# Antibody variants against a bacterial IclR-type helix-turn-helix protein

The surface covered by this antibody Fv was built from two loops and the helices beside them. One loop offered glycines and exposed backbone, while the other placed a proline and a valine between charged residues. The target was a bacterial HTH iclR-type domain-containing protein.

Target sequence: MSGCGSKELSGEHKQVLEALAKQGGPCGNKDIVEATGLDKKVVTSKITALKKKGLVDSPVRCKYGITEDGQAALKS

Starting Fv: VH: EVQLVQSGAEVKKPGASVKVSCKASGYTFDDYPMHWVRQAPGQGLEWIGVIAPDDGHTTYRRKFQGRVTMTADTSTSTVYMELSSLRSEDTAVYYCARLDTTSFAFDYWGQGTLVTVSS VL: DVQVTQSPSSLSASVGDRVTITCRSSQSFKDHKRGNYLSWYLHKPGKAPQLLIYEVSKRASGVPDRFSGSGSGTDFTLTISSLQPEDFATYYCQQFLFILFTFGQGTKVEIK

Modelled complex:
Amino acid sequence: MSGCGSKELSGEHKQVLEALAKQGGPCGNKDIVEATGLDKKVVTSKITALKKKGLVDSPVRCKYGITEDGQAALKS
Amino acid sequence: EVQLVQSGAEVKKPGASVKVSCKASGYTFDDYPMHWVRQAPGQGLEWIGVIAPDDGHTTYRRKFQGRVTMTADTSTSTVYMELSSLRSEDTAVYYCARLDTTSFAFDYWGQGTLVTVSS
Amino acid sequence: DVQVTQSPSSLSASVGDRVTITCRSSQSFKDHKRGNYLSWYLHKPGKAPQLLIYEVSKRASGVPDRFSGSGSGTDFTLTISSLQPEDFATYYCQQFLFILFTFGQGTKVEIK
């Protein structure tokens, strides 16, 4: 299954992940929309994808944060 | 009155598992995440992880990933933390603590459960 | 990878002294509400930890005004304006950042 799916963060995935890293604290969907300027539906979609990849987690309901793997992904 | 009451002290051998319970009362159990924090002798407080009781979602500190399992039983308002493959370094007092989701601070704590791992 | 370092590790003081404990985080988010989730706890042997300060400077319910917190960025301070006999304990700062809850290593305040 070599090369299935994207190995790189897309521009919008990266924008969301960067916003979470910069904000530091837990962010709701609205906070991410404000930080990125992306449409709400786009932000929701990208958060879902990033959670599935283990780059974002939600230890507090409706609040999202970058994981250690997410931080590593931004540095690469 | 908010209360968190933990199960009693445990003595375990290396390689065993331990399961500590924390029964909550005095608030809506599903509304607040429950955290586990431990303190080894002569050491500071160490965060282990969290469970959201409403859907069972867990987040564990990387150090404990693969050895810790947290579960919640909403019918009894009880959370459990199981730590497997015990080592002498896991000897500690284990606390459950409720997270206030506005302040992101631990406002109520259980009384602590001493787990001793010795051969 | 968030690290929180307290200073000093221990101190000796007398009743009535002004005590200051510092906490430094390895990560900083300038004065954003979401980056200011820093709390202080008091812990005595055989007892559960007790929340003193949340959101840097807000006192928890029932906490005397001799306890105050301040700071921003990476540097935070707990001050006890006039130490009382019941204040001899170990103090921990704790930061919530990203998805992690990180405690400082503690500061033990002992009777001189």
């Amino acid at each position: 299954m070599s090369g299935c799916g994207s190995k790189e963060l897309s521009g919008e995935h990266k924008q969301v992940l960067e916003a979470l890293a910069k904000q530091g604290g837990p962010c709701g969907n609205k906070d991410i929309v404000e930080a990125t300027g992306l449409d709400k539906k786009v932000v929701t979609s990208k958060i879902t994808a990033l959670k599935k990849k283990g780059l974002v987690d939600s230890p507090v309901r409706c609040k999202y944060g970058i994981t250690e793997d997410g931080q590593a992904a931004l540095k690469s | 009155e908010v209360q968190l009451v933990q199960s009693g002290a445990e003595v375990k051998k290396p390689g065993a598992s331990v399961k500590v319970s924390c029964k909550a009362s005095g608030y809506t159990f599903d509304d607040y995440p429950m955290h586990w924090v431990r303190q080894a002798p002569g050491q500071g407080l160490e965060w282990i992880g969290v469970i959201a009781p409403d859907d069972g979602h867990t987040t564990y500190r990387r150090k404990f990933q693969g050895r810790v399992t947290m579960t919640a039983d909403t019918s009894t308002s009880t959370v459990y933390m199981e730590l497997s493959s015990l080592r002498s370094e896991d000897t500690a007092v284990y606390y459950c603590a409720r997270l206030d989701t506005t302040s992101f601070a631990f406002d109520y704590w259980g009384q602590g459960t001493l787990v001793t791992v010795s051969s | 990878d968030v690290q929180v370092t307290q200073s000093p590790s221990s101190l000796s003081a007398s009743v009535g002294d002004r005590v200051t404990i510092t906490c430094r985080s390895s990560q900083s988010f300038k004065d954003h509400k979401r980056g200011n989730y820093l709390s202080w706890y008091l812990h005595k042997p055989g007892k559960a930890p007790q929340l003193l300060i949340y959101e840097v400077s807000k006192r928890a319910s029932g906490v005397p005004d001799r306890f105050s917190g301040s700071g921003s960025g990476t540097d935070f301070t707990l001050t006890i304006s006039s130490l009382q006999p019941e204040d001899f304990a170990t103090y921990y700062c704790q930061q919530f950042l990203f998805i992690l809850f990180t405690f400082g290593q503690g500061t033990k305040v002992e009777i001189k």

Every structure and change in binding described here was computed, and none was measured. Antibody residues carry H: for the heavy chain or L: for the light chain and are numbered sequentially along each. Residues without a prefix belong to the target, whose loops included Gly24 to Cys27 and Val56 to Arg61. Each design was made from the incumbent, the best design so far, and compared with it.

## 1. L:F98M

In CDR-L3, L:Phe98 lay against Ala21, Gly24, Ile66 and Gln71, and its backbone hydrogen-bonded to that of Gly24. Predicted affinity after L:F98M stood below that of the starting design, which remained the incumbent. The variant could not be placed reliably on the target, so no contacts explained the loss.

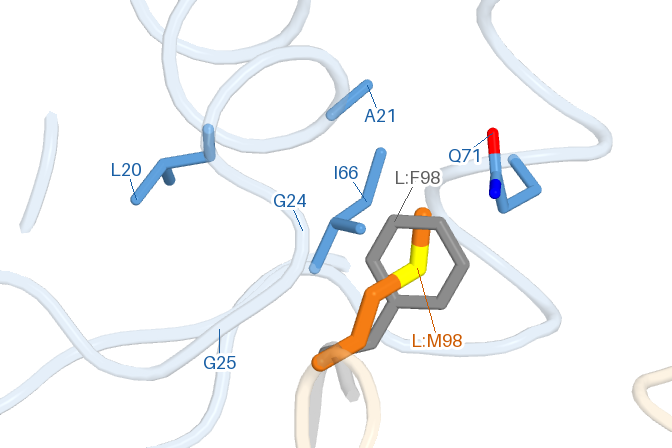
L:F98M among Ala21, Gly24, Ile66 and Gln71, with the old side chain gray, the new one orange and target residues blue. Dashes in these pictures mark polar contacts in a single prediction; the discussion ignores those that don't recur across predictions.

## 2. H:V50T/H:H57Q

In CDR-H2, H:Val50 grazed Pro59 and H:His57 hydrogen-bonded to Asp57. With H:V50T/H:H57Q in place, predicted binding fell, and the pair was dropped. The modelled pose was uncertain. Disturbing the bond to Asp57 was a plausible cost, but neither mutation was tested alone.

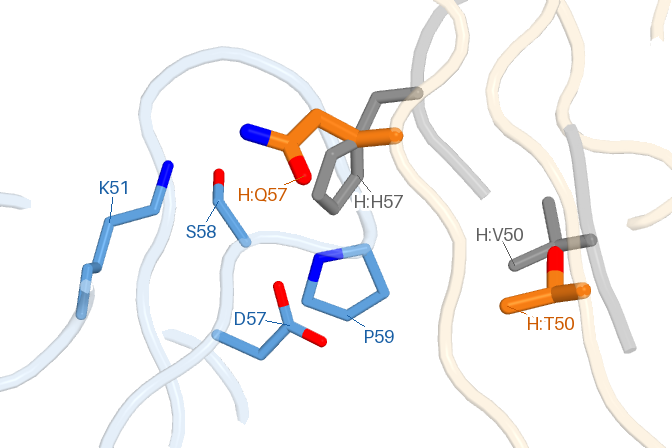
H:V50T/H:H57Q beside Lys51, Asp57, Ser58 and Pro59.

## 3. H:P33T

H:Pro33 in CDR-H1 made only glancing contact with Pro59. The mutation was H:P33T, and computed affinity for the target improved, making this the incumbent.

Threonine only brushed Pro59, Val60 and Arg61. Elsewhere, H:Thr59 settled against Asp57, L:His32 and L:Lys33 bonded to the backbones of Ala21 and Lys22 respectively, and H:Thr101 left Val60. Replacing proline relaxes a backbone constraint, which may have let the whole Fv sit better.

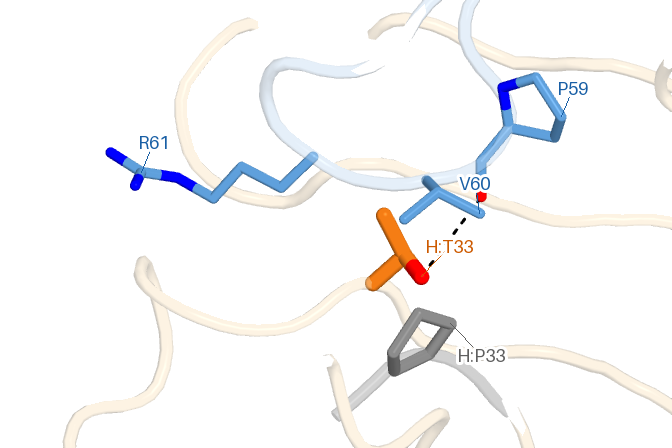
H:P33T next to Pro59, Val60 and Arg61.

## 4. H:D54W/L:H32L

H:Asp54 in CDR-H2 formed a salt bridge with Arg61. L:His32 in CDR-L1 bonded to the Ala21 backbone and touched Gln23 and Gly24. As for the H:D54W/L:H32L variant, it was predicted to bind better, and both mutations were kept.

Tryptophan spread over Ser58, Val60 and Arg61, while leucine met Lys22 and Gly24. H:Asp55 gained a salt bridge with Lys51, and H:Arg62 lost one with Glu68. An indole can cover both a valine and an arginine's long side chain, a possible advantage, though this design alone could not assign the credit.

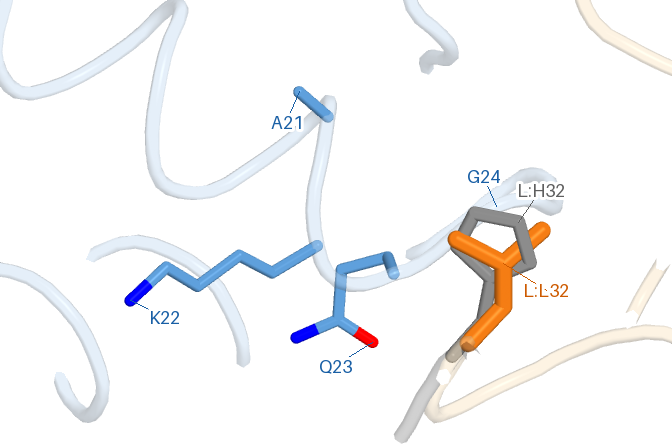
L:H32L alongside Ala21, Lys22, Gln23 and Gly24.

## 5. H:D30T/H:F104L

H:Asp30 in CDR-H1 bonded to Arg61 through its backbone, and H:Phe104 in CDR-H3 rested on Pro26 and Val60. Modelled affinity after H:D30T/H:F104L stood above that of the incumbent, so the pair was carried forward.

Threonine preserved the backbone bond, and leucine retained only Pro26. L:Tyr37 reached Gly25 and L:Ile99 gained a backbone bond with Ile66, while L:Arg34 lost one with Gln23. The smaller leucine may have let the light chain settle, but removing the aspartate's charge could also have contributed.

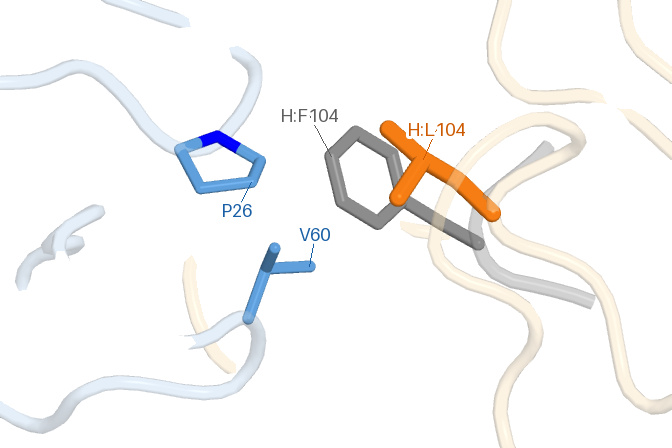
H:F104L with Pro26 and Val60.

## 6. L:L32H

L:Leu32 touched Lys22 and Gly24, and this mutation restored the starting histidine. With L:L32H in place, predicted binding stayed about level, and the incumbent kept its leucine.

Histidine contacted Gly24, and L:Arg34 regained its backbone bond with Gln23. Since either residue served here, H:Trp54 was the likelier source of the gain in design 4.

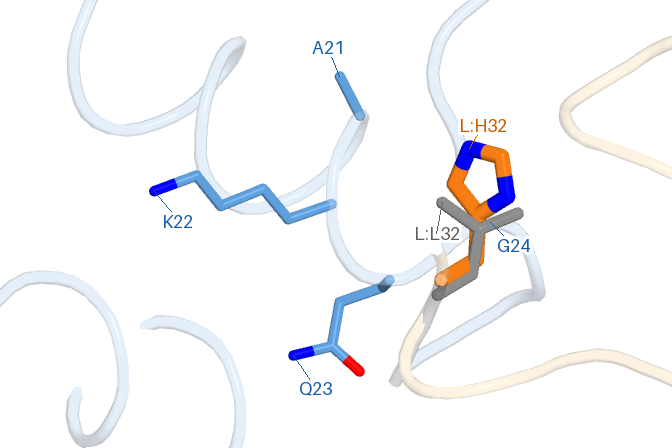
L:L32H facing the stretch from Ala21 to Gly24.

## 7. H:D55Y/L:F96W

H:Asp55 in CDR-H2 paired with Lys51, and L:Phe96 in CDR-L3 lay against Pro26 and Pro59. The mutations were H:D55Y/L:F96W, and predicted affinity worsened greatly. Neither was kept.

Tyrosine touched Lys51 but could not form a salt bridge. Tryptophan reached both prolines and Val60, while H:Leu104 lost Pro26. The missing charge pair, crowding by the larger ring, or both may have been responsible.

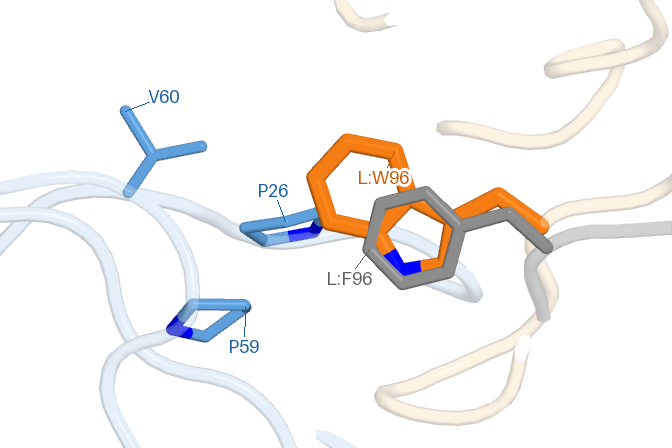
L:F96W near Pro26, Pro59 and Val60.

## 8. H:W54D

H:Trp54 covered Val60 and Arg61, and this mutation returned it to aspartate. The H:W54D variant was predicted to bind far worse, so tryptophan stayed.

H:Asp54 and H:Asp31 both formed salt bridges with Arg61, and H:Arg62 paired with Glu68. However, H:Thr30 lost its bond to Arg61, H:Thr33 its packing against Pro59, and H:Asp55 its bridge to Lys51. This single mutation established the importance of the position in the model. Exposed charges are already well solvated by water, so the new pairs probably repaid little of what the ring and its neighbours had supplied.

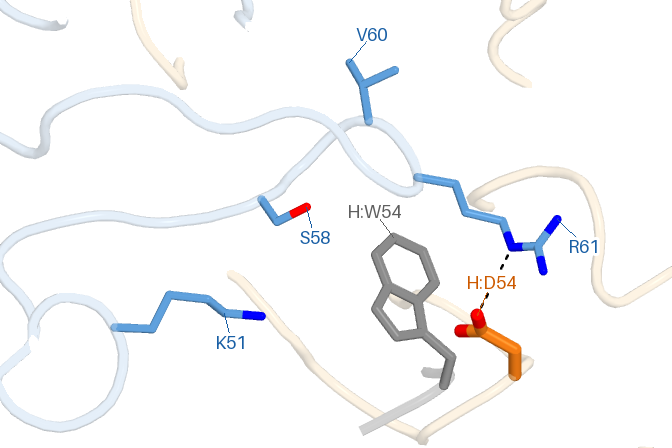
H:W54D with Lys51, Ser58, Val60 and Arg61.

## 9. L:L97G

L:Leu97 in CDR-L3 leaned on Gly24. Computed affinity after L:L97G stood below that of the incumbent, and leucine was retained.

Glycine made no lasting contact. L:Phe96 also lost Pro59, and the backbone bonds from L:Phe98 to Gly24 and L:Arg34 to Gly25 disappeared. Glycine's flexibility may have loosened the loop, spreading the cost beyond one side chain.

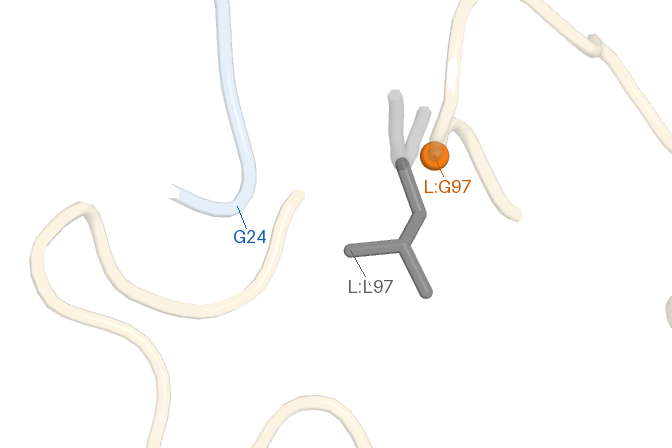
L:L97G opposite Gly24.

## 10. L:F98N

L:Phe98 now touched Ala21, Gln23, Gly24, Ile66 and Gln71, with its backbone bonded to Gly24. With L:F98N in place, predicted binding rose, and this design became the incumbent.

Asparagine kept the backbone bond and contacted only Gly24 and Ile66, while L:Arg34 regained its backbone bond with Gln23. Because methionine had fared worse, albeit in the starting background, removing the ring seemed insufficient. A short polar residue may have better suited the loop's shape and the exposed backbone opposite.

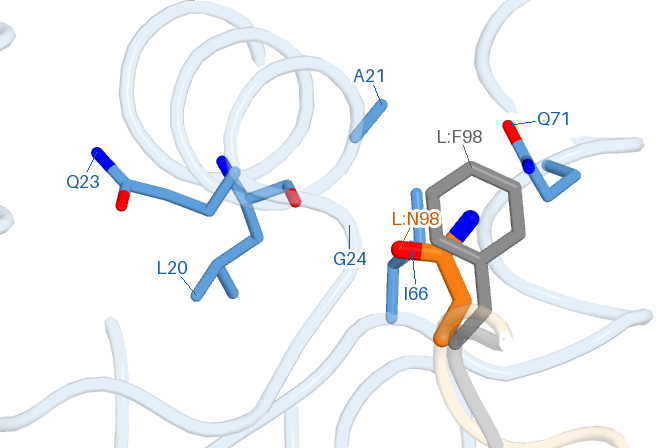
L:F98N among Ala21, Gln23, Gly24, Ile66 and Gln71.

## 11. H:W54R/L:N98G

H:Trp54 rested on Val60 and Arg61, and L:Asn98 on Gly24 and Ile66. The mutations were H:W54R/L:N98G, and modelled affinity worsened sharply, leaving the incumbent unchanged.

Arginine put a positive charge close to Arg61, and H:Thr30 lost its bond there. Glycine kept the backbone bond with Gly24 but gave up the packing. Repulsion and loss of the indole were likely costs, although the glycine's share could not be separated.

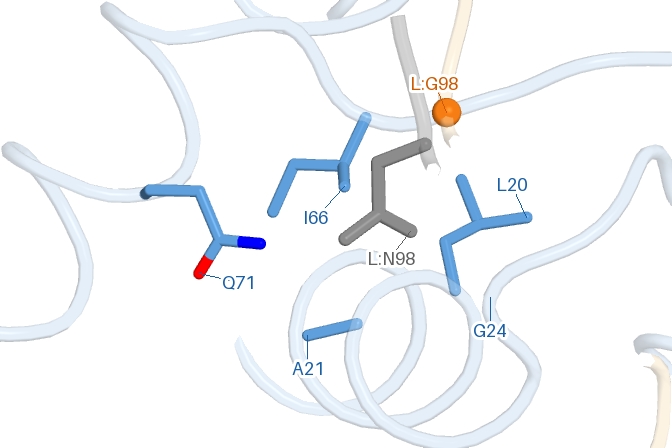
L:N98G near Ala21, Gly24, Ile66 and Gln71.

## 12. H:W54D/L:K33T

H:Trp54 lay over Val60 and Arg61, while L:Lys33 in CDR-L1 touched Gln23 and shared a backbone bond with Lys22. As for the H:W54D/L:K33T variant, it was expected to bind far worse and was set aside.

Threonine preserved both of lysine's contacts. Aspartate paired with Arg61, but the bonds from H:Asp55 and H:His57 to Lys51 were lost. Design 8 suggested that removing tryptophan was enough to explain the decline.

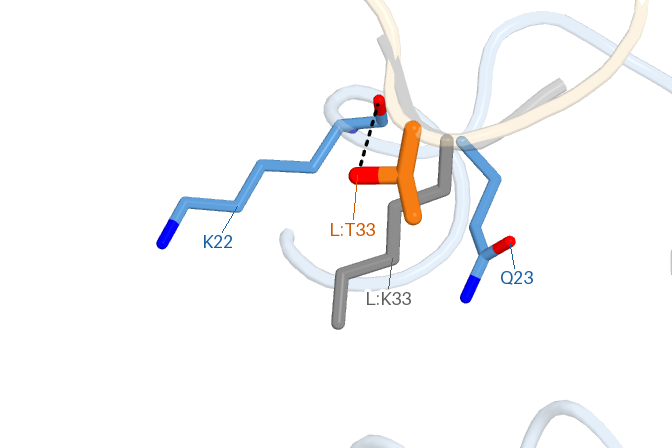
L:K33T beside Lys22 and Gln23.

## 13. H:W54D/L:G35N

L:Gly35 in CDR-L1 skimmed Gln23, and H:Trp54 still covered Val60 and Arg61. Predicted affinity after H:W54D/L:G35N stood far below that of the incumbent, and neither mutation was adopted.

Asparagine found no stable partner. Aspartate again bridged to Arg61, while H:Thr30, H:Thr33 and H:Asp55 lost the same contacts as in design 8. The repeated pattern pointed to the heavy-chain mutation and left the asparagine's effect unresolved.

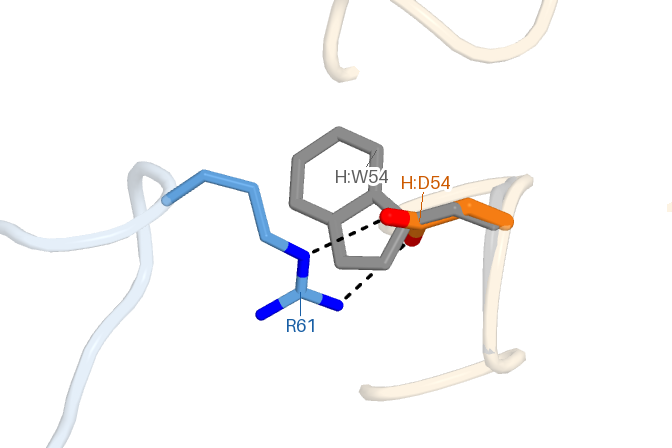
H:W54D at Arg61, with the old binder superimposed on the new pose.

## 14. H:T33Y/L:L100Y

H:Thr33 by now sat against Pro59 and hydrogen-bonded to its backbone, while L:Leu100 in CDR-L3 touched Glu68. With H:T33Y/L:L100Y in place, computed binding fell, so the incumbent stayed.

H:Tyr33 contacted Pro59 and Val60 and bonded to the Arg61 backbone, and L:Tyr100 bonded to Glu68. Yet the pose shifted, and H:Trp54 lost both Val60 and Arg61. Accommodating one or both larger rings probably cost more than the new bonds returned.

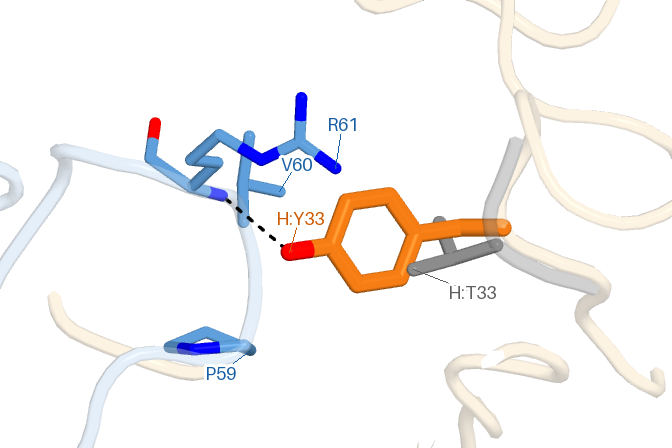
H:T33Y by Pro59, Val60 and Arg61, with the old binder overlaid on the new pose.

## 15. H:T59Q/L:F96Y

H:Thr59 in CDR-H2 hydrogen-bonded to Asp57 and touched both it and Thr67. L:Phe96 spanned Pro26 and Pro59. The mutations were H:T59Q/L:F96Y, and predicted affinity worsened steeply. Both were discarded.

Glutamine kept only Thr67, and tyrosine only Pro26. H:His57 no longer packed against Asp57, nor H:Leu99 against Pro59, although L:Asn98 gained bonds to the Ala21 and Gly24 backbones. Either the longer glutamine or the added hydroxyl could have disrupted the fit around Asp57 and Pro59.

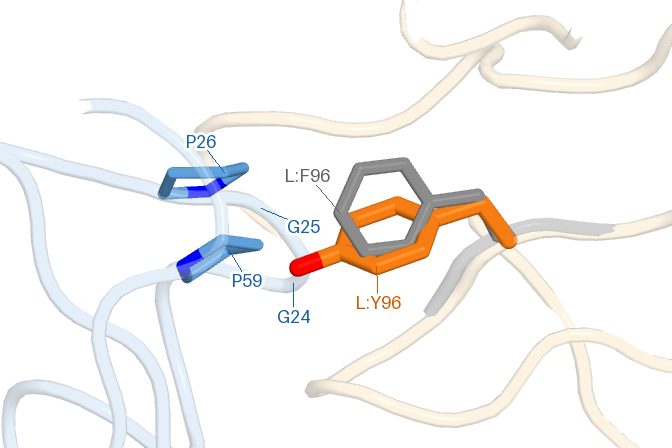
L:F96Y with Gly24, Gly25, Pro26 and Pro59.

## 16. L:D31Y/L:K33L

In CDR-L1, L:Asp31 scarcely reached Lys22, while L:Lys33 bonded to its backbone and touched Gln23. The L:D31Y/L:K33L variant was predicted to bind about the same, and the incumbent was retained.

Tyrosine remained at the fringe. Leucine kept lysine's contacts and added a backbone bond with Gln23. Side-chain identity probably mattered little where the main chain supplied the bonds.

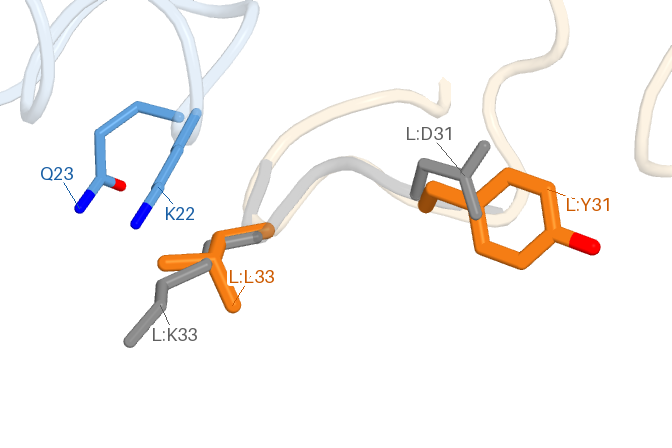
L:D31Y/L:K33L next to Lys22 and Gln23.

## The final design

Design 10 was the best overall, with predicted binding far better than that of the start. It carried H:D30T/H:P33T/H:D54W/H:F104L and L:H32L/L:F98N.

Final Fv: VH: EVQLVQSGAEVKKPGASVKVSCKASGYTFTDYTMHWVRQAPGQGLEWIGVIAPWDGHTTYRRKFQGRVTMTADTSTSTVYMELSSLRSEDTAVYYCARLDTTSLAFDYWGQGTLVTVSS VL: DVQVTQSPSSLSASVGDRVTITCRSSQSFKDLKRGNYLSWYLHKPGKAPQLLIYEVSKRASGVPDRFSGSGSGTDFTLTISSLQPEDFATYYCQQFLNILFTFGQGTKVEIK

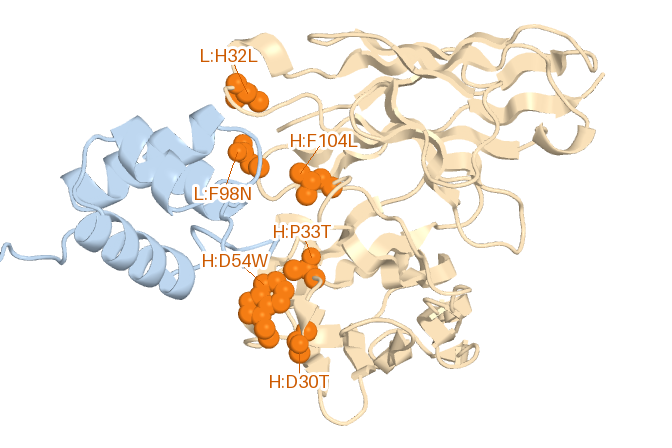
The final complex, with the target pale blue, the binder pale orange and side chains that differ from the start as orange spheres.

## What this target wants from a binder

The predictions most clearly favored tryptophan at H:54, covering Val60 and Arg61. Around it, they favored a small threonine at H:33 beside Pro59. The best design also kept an acidic H:Asp55 facing Lys51, hydrogen-bonding H:His57 and H:Thr59 at Asp57, and nonpolar L:Phe96 and H:Leu104 at Pro26, although these positions were only tested in pairs.

Along the glycine-rich loop, the predictions favored backbone hydrogen bonds supported by leucine at L:97 and a compact asparagine at L:98. L:Arg34, which paired with the target's Asp31, and L:Ile99, which lay against Pro59 and Ile66, made extensive modelled contacts but were never varied. Positions L:31 to L:33 appeared tolerant.

The predictions argued against aspartate at H:54, and probably arginine too, as well as glycine at L:97 and methionine at L:98. They also disfavored paired changes that added bulk near Pro59, where new contacts came at the expense of those already holding the two loops.